Biochemist: What sits at the heart of this site?

Structural biologist: A tryptophan, in a largely hydrophobic helical stretch of a phage gp6-like head-tail connector protein from Alphaproteobacteria. All structures here, and all verdicts on whether binding rises, falls or holds, are computed rather than measured.

Biochemist: Here is the target: MLAPVRTAAPETTPVDLDAVKKHCRVDFADDDNLLAALIAAATDHLDGYAGILGRALITQTWQQDFAGFDDVMRLPLAPCQSISAVSYYDGDNAEQTLNSSIYALRADALGPYMTLAPDQSWPGTYNREDAVSITYVAGYGAAAAVPQAIKQAILLMIAHWYENRETTLVGASVADLPMGAAWLLAPYRRVGL

And the starting nanobody, numbered sequentially along its chain: QVQLVESGGRLVQTGGSLRLSCAASGDTFSRYEMGWFRQAPGKEREFVAAISWSGDSTYYADSVAGRFTISRDNAKNTVALQMNSLKPEDTAIYYCAALNKSEYSKLPFYWGQGTQVTVSS

A model of the two together, with the target as the first chain:
């Protein structure tokens, strides 16, 4: 399965600056740029394909390529809200758009997948590794919909980095999880992908 | 490949106390952070408490903070959860869990089989 590509980034973060300042007990503005950078770093550590959870947090759009149609076509990021488009290369290697009536979005214990809708059949495809592309909307929704345990883990990560800021570089280079964050995140890590 | 066995779950009255224990074997215990999760019927498994490999640091879910105490005995390879002021909302299967500190980036947890705690009114 080829690497997924993000086609629309989230428009906000799971926690905002005010929440972070309250958690860290910061009542001044001098460190606002640092704290914003730490929000981005903590979010990037967890969110999306490069994150450690196998999840999208805030609503975002991803594309996954497949070598062909199958009974179960797993999407790498959960939760999946919808499939927005499916394209494929037909037997003449011409790009086509698949009618949404042909497929269905389902989820099981392993996560979201695309499958064939009742009484439908897959079209033929050209023999190539990216013969089918699924574009899907992933994430919990807006910040209020993100599980509180994940938001708390982000706050703990930021507080940890902020308290150790003499050794912390601004950006995403620090990946050390504090103990509380690791334990809060454990139920949300997807395995078997 | 640490193996975990919980014990101590039983029926207790609201306001009562209970101590859960978890015995670890099959690897060096001091390499592991230890913790407890619980799962009530129809709900997802939720974090309860964790303790660092040395015992120097603890972390508690807000719902249990001040009522529950996690401790460990590295000489006996055990972790315990002292539960005080129990409420019906604490009714759940309690799972012991272990995390090797060197594997944080993958969050690989080893799980026990669980022990049932029931708090009656």
């Amino acid at each position: 399965m080829l690497a997924p590509v993000r086609t629309a980034a989230p428009e906000t973060t799971p926690v905002d600056l005010d929440a972070v300042k309250k958690h860290c007990r910061v009542d001044f503005a001098d460190d606002d740029n640092l704290l914003a950078a730490l929000i981005a770093a903590a979010t990037d550590h967890l969110d999306g394909y490069a994150g450690i959870l196998g999840r999208a947090l805030i609503t975002q759009t991803w594309q996954q390529d497949f070598a062909g149609f199958d009974d179960v076509m797993r999407l790498p990021l959960a939760p999946c809200q919808s499939i927005s488009a499916v394209s494929y290369y037909d037997g003449d290697n011409a790009e086509q758009t698949l009618n949404s009536s042909i497929y269905a979005l389902r989820a099981d214990a392993l996560g979201p997948y695309m499958t064939l809708a009742p009484d439908q059949s897959w079209p033929g495809t050209y023999n190539r590794e990216d013969a089918v592309s699924i574009t899907y909307v992933a994430g919990y929704g807006a910040a209020a919909a993100v599980p509180q345990a994940i938001k708390q883990a982000i706050l703990l990560m930021i507080a940890h980095w902020y308290e150790n800021r003499e050794t912390t570089l601004v950006g995403a280079s620090v990946a050390d999880l504090p103990m509380g964050a690791a334990w809060l995140l454990a139920p949300y890590r997807r395995v078997g992908l | 490949q640490v193996q975990l066995v919980e014990s101590g779950g039983r029926l207790v009255q609201t306001g009562g106390s209970l101590r859960l224990s978890c015995a670890a074997s099959g690897d060096t215990f001091s390499r592991y952070e230890m913790g407890w999760f619980r799962q009530a019927p129809g709900k997802e498994r939720e974090f309860v408490a964790a303790i660092s490999w040395s015992g120097d640091s603890t972390y508690y879910a807000d719902s249990v903070a001040g009522r529950f105490t996690i401790s460990r005995d590295n000489a006996k390879n055990t972790v315990a959860l002292q539960m005080n002021s129990l409420k019906p909302e604490d009714t759940a299967i309690y799972y012991c869990a272990a995390l090797n500190k060197s594997e944080y980036s993958k969050l690989p947890f080893y799980w026990g089989q669980g022990t049932q705690v029931t708090v009656s009114s």

How do they meet?

Structural biologist: That tryptophan is the target's W183. Binder residues E33, F37, F47, A50, A97, L99 and F109 surround it, with E33 hydrogen-bonding to it. CDR3 also reaches the target's loop residues L177 and R189.

Biochemist: The first round is S105R, at a CDR3 serine with no steady target contact. Is that bad news for binding?

Structural biologist: No, the prediction is neutral, so the starting design remains the current lead. The arginine finds no lasting partner either.

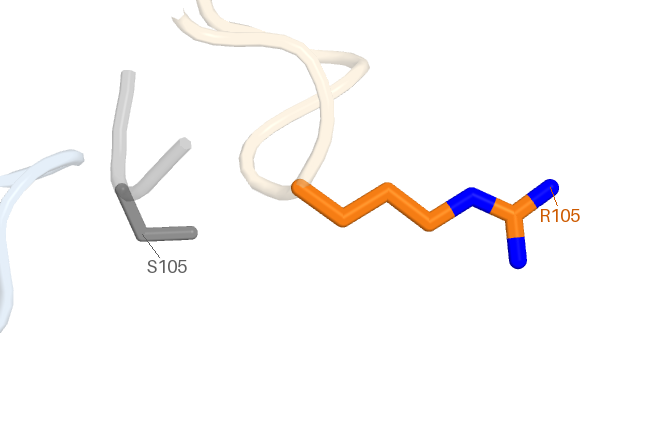
S105R, with no target residue near enough to draw; close-ups show old side chains gray, new ones orange and target residues blue. Dashes in these pictures mark polar contacts in a single prediction; some don't hold up in repeat predictions, and the text doesn't count them.

Biochemist: Y59 in CDR2 rests against the target's L156, G180 and L184. How does Y59T compare with the current lead?

Structural biologist: It is predicted to bind far more weakly. Threonine keeps only G180, and is probably too short to reach the leucines the ring covers.

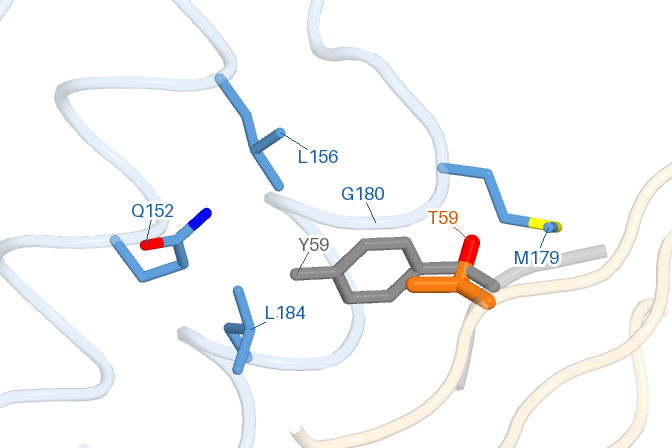
Y59T with target residues L156, G180 and L184.

Biochemist: S57, also in CDR2, grazes the target's M179. Which binds more strongly, S57E or the current lead?

Structural biologist: The variant, by prediction, and it becomes the current lead. E57 settles against M179, and binder F109 gains target P187. Methionine is uncharged, so the benefit may come from glutamate's longer carbon stem.

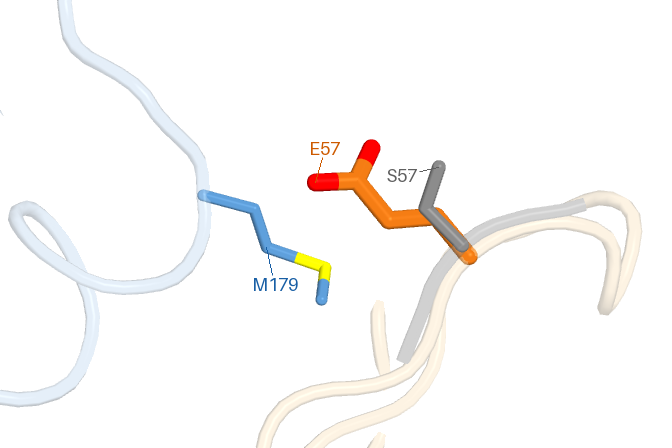
S57E with target residue M179.

Biochemist: L99 in CDR3 leans on the target's W183. Does L99R affect binding?

Structural biologist: Not in the prediction, so it isn't adopted. Arginine keeps W183 and adds A182, and binder F37 gains A186. However, binder Y104 loses A182, and L107 loses L185 and A186, so the changes may cancel.

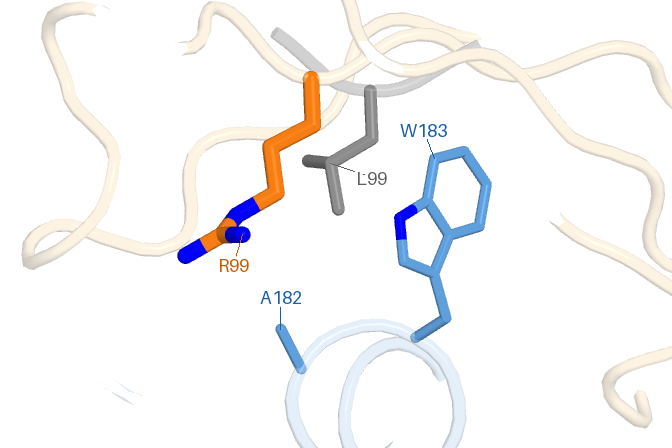
L99R with target residues A182 and W183.

Biochemist: E57 lies against the target's M179, and the backbone of K106 in CDR3 hydrogen-bonds to target R189. Is E57S+K106I favorable or unfavorable?

Structural biologist: Unfavorable, as modelled. S57 only brushes M179, I106 only brushes R189, and binder Y104 and L107 lose hydrophobic contacts. Undoing S57E plausibly costs something, but isoleucine's share can't be separated.

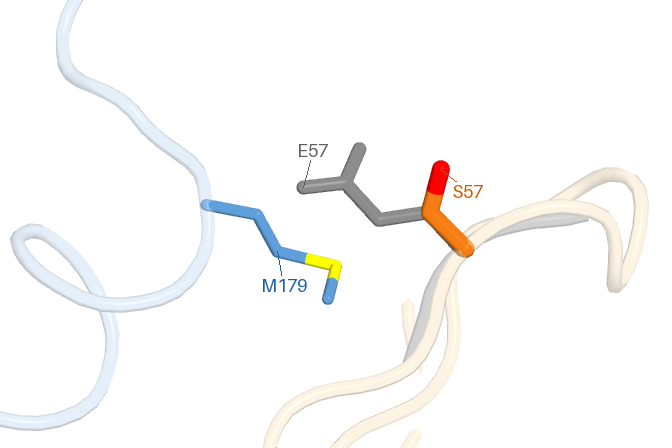
E57S with target residue M179.

Biochemist: Next is L99R+P108L in CDR3. L99 contacts the target's W183, while P108 has no steady partner. Affinity-enhancing, affinity-reducing or neutral?

Structural biologist: Predicted to be affinity-enhancing, and both mutations join the current lead. R99 lightly touches A182 and W183, and L108 skims R189. Binder F37 gains A186, while Y104 and L107 shed contacts. L99R alone looks neutral, which points to P108L or the combination, though the contacts don't explain the gain.

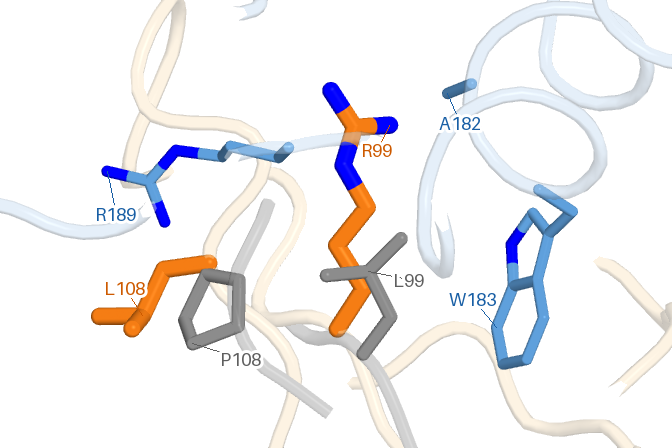
L99R+P108L with target residues A182, W183 and R189.

Biochemist: S105 now grazes the target's A175. Does binding suffer with S105D?

Structural biologist: No, predicted binding rises, and this becomes the current lead. D105 forms a salt bridge with target R189, although binder K106 loses its backbone bond there and Y104 loses A175. Charge pairing is the likely benefit, something arginine at 105 cannot offer R189.

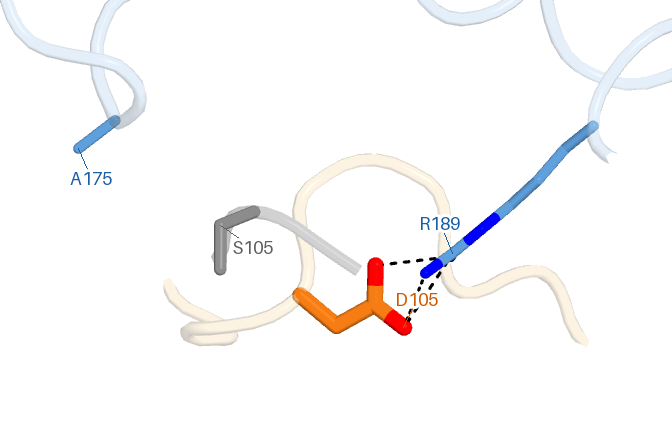
S105D with target residues A175 and R189.

Biochemist: G35 in CDR1 and A98 in CDR3 each just reach the target's W183. Describe G35Y+A98Y against the current lead.

Structural biologist: Its computed binding is far weaker, and the complex can't be placed reliably. The rings may crowd the space for W183 or disturb the nanobody's fold, but neither mutation can be singled out.

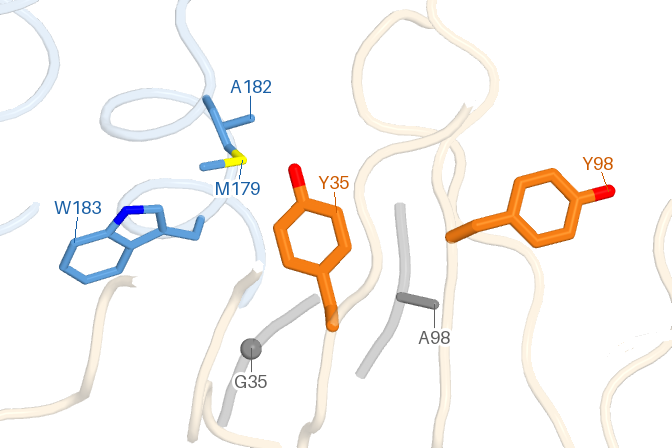
G35Y+A98Y with target residues M179, A182 and W183.

Biochemist: A97 in CDR3 sits against the target's W183. Rank A97M against the current lead.

Structural biologist: The current lead is predicted to bind more strongly. Methionine still contacts W183 but gains no new partner, so its bulk may simply fit less well.

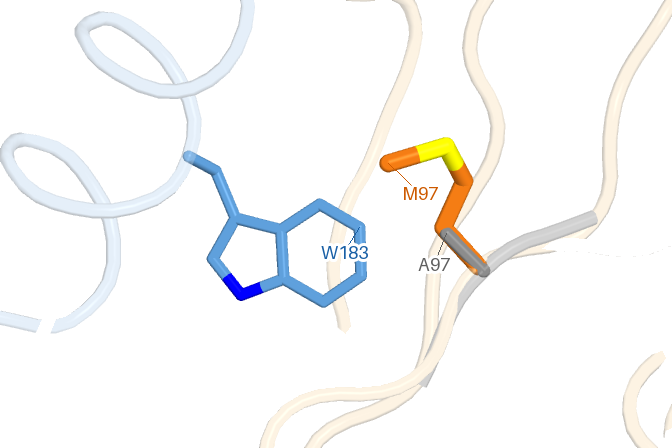
A97M with target residue W183.

Biochemist: S52 in CDR2 brushes the target's M179. Does S52N change binding?

Structural biologist: It doesn't appear to in the model, so serine stays. Asparagine makes the same glancing contact, which suggests that either small polar residue serves.

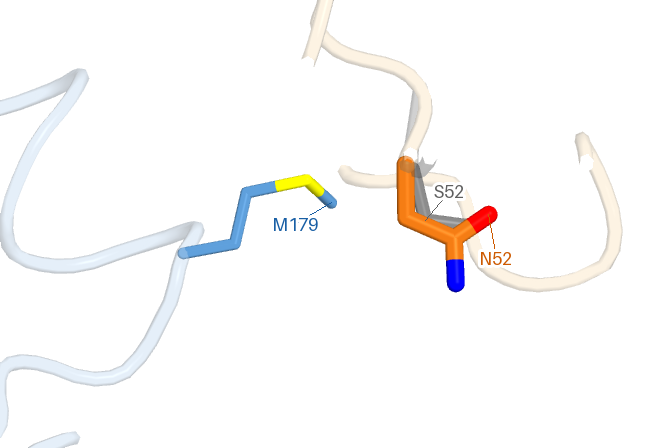
S52N with target residue M179.

Biochemist: Back to E57, resting on the target's M179. Is E57R favorable?

Structural biologist: The prediction is unfavorable. Arginine holds no steady contact, and binder A50 loses M179 too. Length alone seems insufficient here; glutamate's shape or charge may also matter.

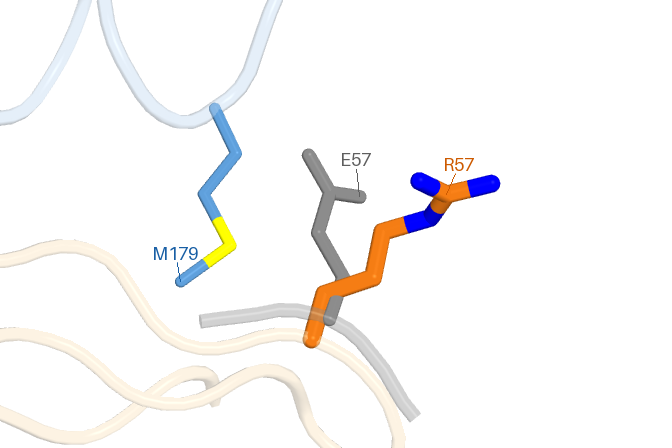
E57R with target residue M179.

Biochemist: F109 in CDR3 covers the target's A182, W183 and A186. How would you classify F109E?

Structural biologist: Strongly affinity-reducing, as computed. Glutamate makes no lasting contact. Binder L108 picks up W183 and A186, but F37 loses A186, A50 loses M179 and the D105 salt bridge breaks. A carboxylate probably can't replace a ring on this nonpolar surface.

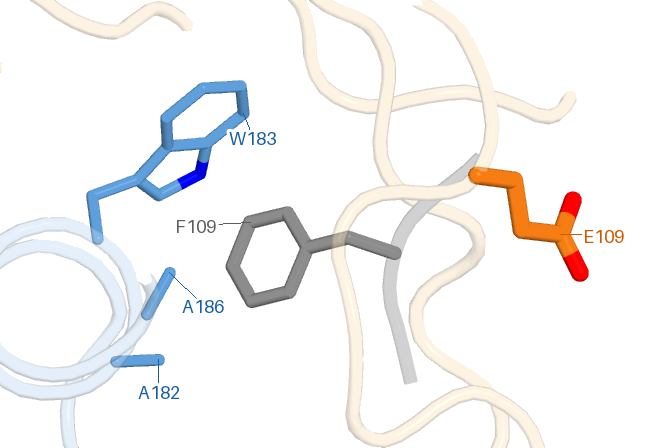
F109E with target residues A182, W183 and A186.

Biochemist: R31 in CDR1 has no steady partner, and K106 now skims the target's L177 and A182. Is R31K+K106P bad news?

Structural biologist: No, it's predicted to be neutral, and the current lead stands. K31 remains unengaged, while P106 rests on L177. With K106's backbone bond already gone, there may be little to lose.

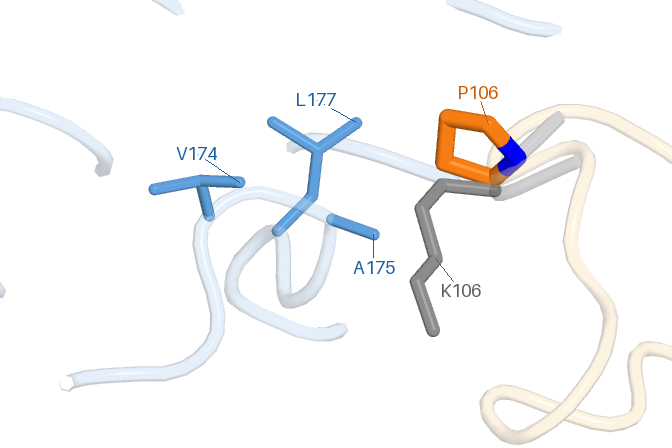
K106P with target residues V174, A175 and L177.

Biochemist: R99 lies along the target's A182 and W183. How does R99V bind by comparison?

Structural biologist: More weakly, the model says. Valine keeps only W183. Binder Y104 gains A182, W111 gains A186 and K106 regains its backbone bond, but A50 loses M179 and the D105 salt bridge disappears. Since leucine and arginine look comparable earlier, valine's short, branched shape may matter more than the missing charge.

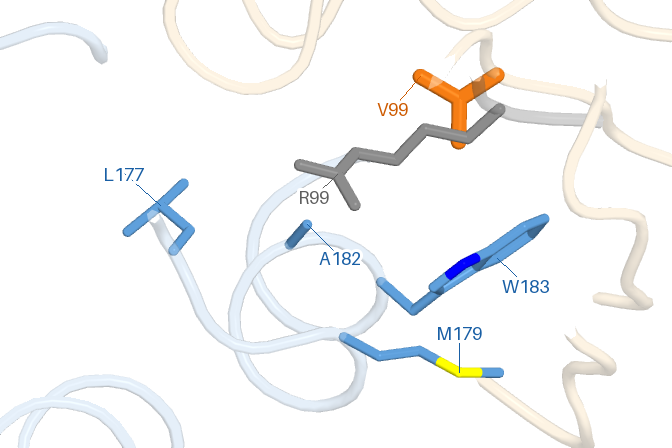
R99V with target residues L177, M179, A182 and W183.

Biochemist: K101 in CDR3 makes no steady target contact. Which is stronger, K101S or the current lead?

Structural biologist: Neither; their predicted binding is about equal, so lysine stays. Serine doesn't engage the target either, which probably explains the indifference.

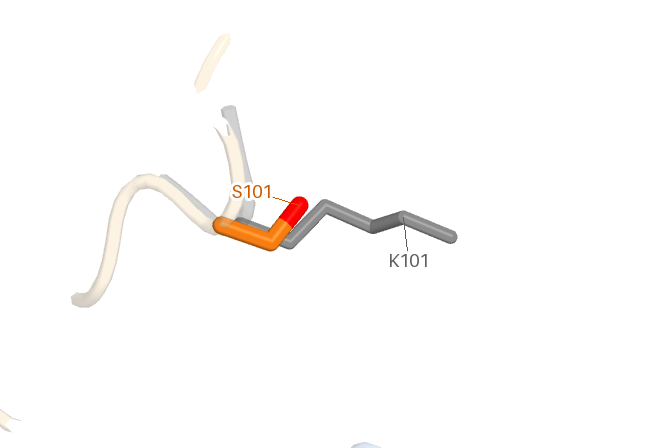
K101S, with no target residue near enough to draw.

Biochemist: Y59 spans the target's L156, G180 and L184, and R99 contacts A182 and W183. Does Y59E+R99K affect binding?

Structural biologist: Yes, predicted binding weakens greatly. E59 meets M179 and G180 but abandons both leucines, K99 only grazes A182 and W183, and binder A50 loses M179. The resemblance to Y59T makes the missing ring a suspect, though R99K may contribute.

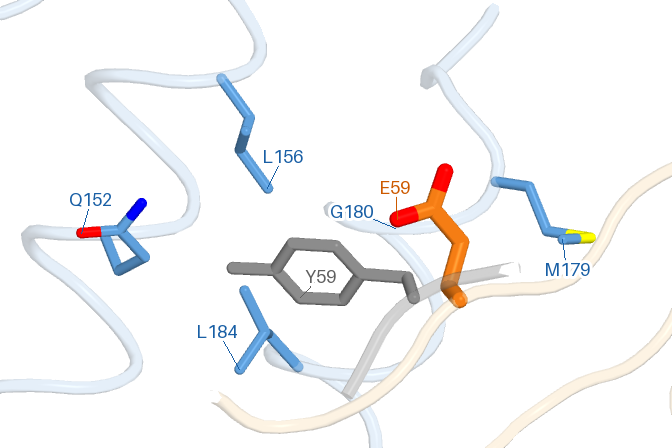
Y59E with target residues L156, M179, G180 and L184.

Biochemist: Which design comes out best overall?

Structural biologist: The one carrying S57E+L99R+S105D+P108L. It is predicted to bind far better than the start, with a confidently modelled interface.

Its sequence is: QVQLVESGGRLVQTGGSLRLSCAASGDTFSRYEMGWFRQAPGKEREFVAAISWSGDETYYADSVAGRFTISRDNAKNTVALQMNSLKPEDTAIYYCAARNKSEYDKLLFYWGQGTQVTVSS

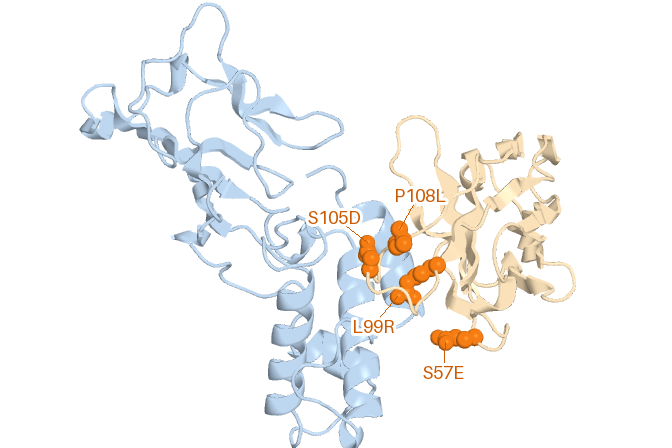
The final complex, with the target pale blue, the binder pale orange and side chains that differ from the start as orange spheres.

Biochemist: So what does this target want from a binder?

Structural biologist: The predictions favor a snug, mostly hydrophobic cradle for target W183. On the binder, that means aromatic F37, F47 and F109, small A50 and A97, and a hydrogen bond from E33, although of these only 97 and 109 are varied here. They also favor tyrosine at 59 to cover target L156 and L184, glutamate at 57 against M179, and arginine or leucine over valine at 99.

Toward the target's loops, they favor aspartate at 105 to pair with R189, and leucine at 108 in company with R99. Binder L107 nestles among target I52, L177, A182 and R189, hydrogen-bonding to the last through its backbone. Positions 31, 52 and 101 seem tolerant of the substitutions tried, as does 106 of proline.

The predictions argue against removing the rings at 59 or 109, putting arginine at 57, or adding bulk beside W183, whether at 97 or at 35 and 98 together.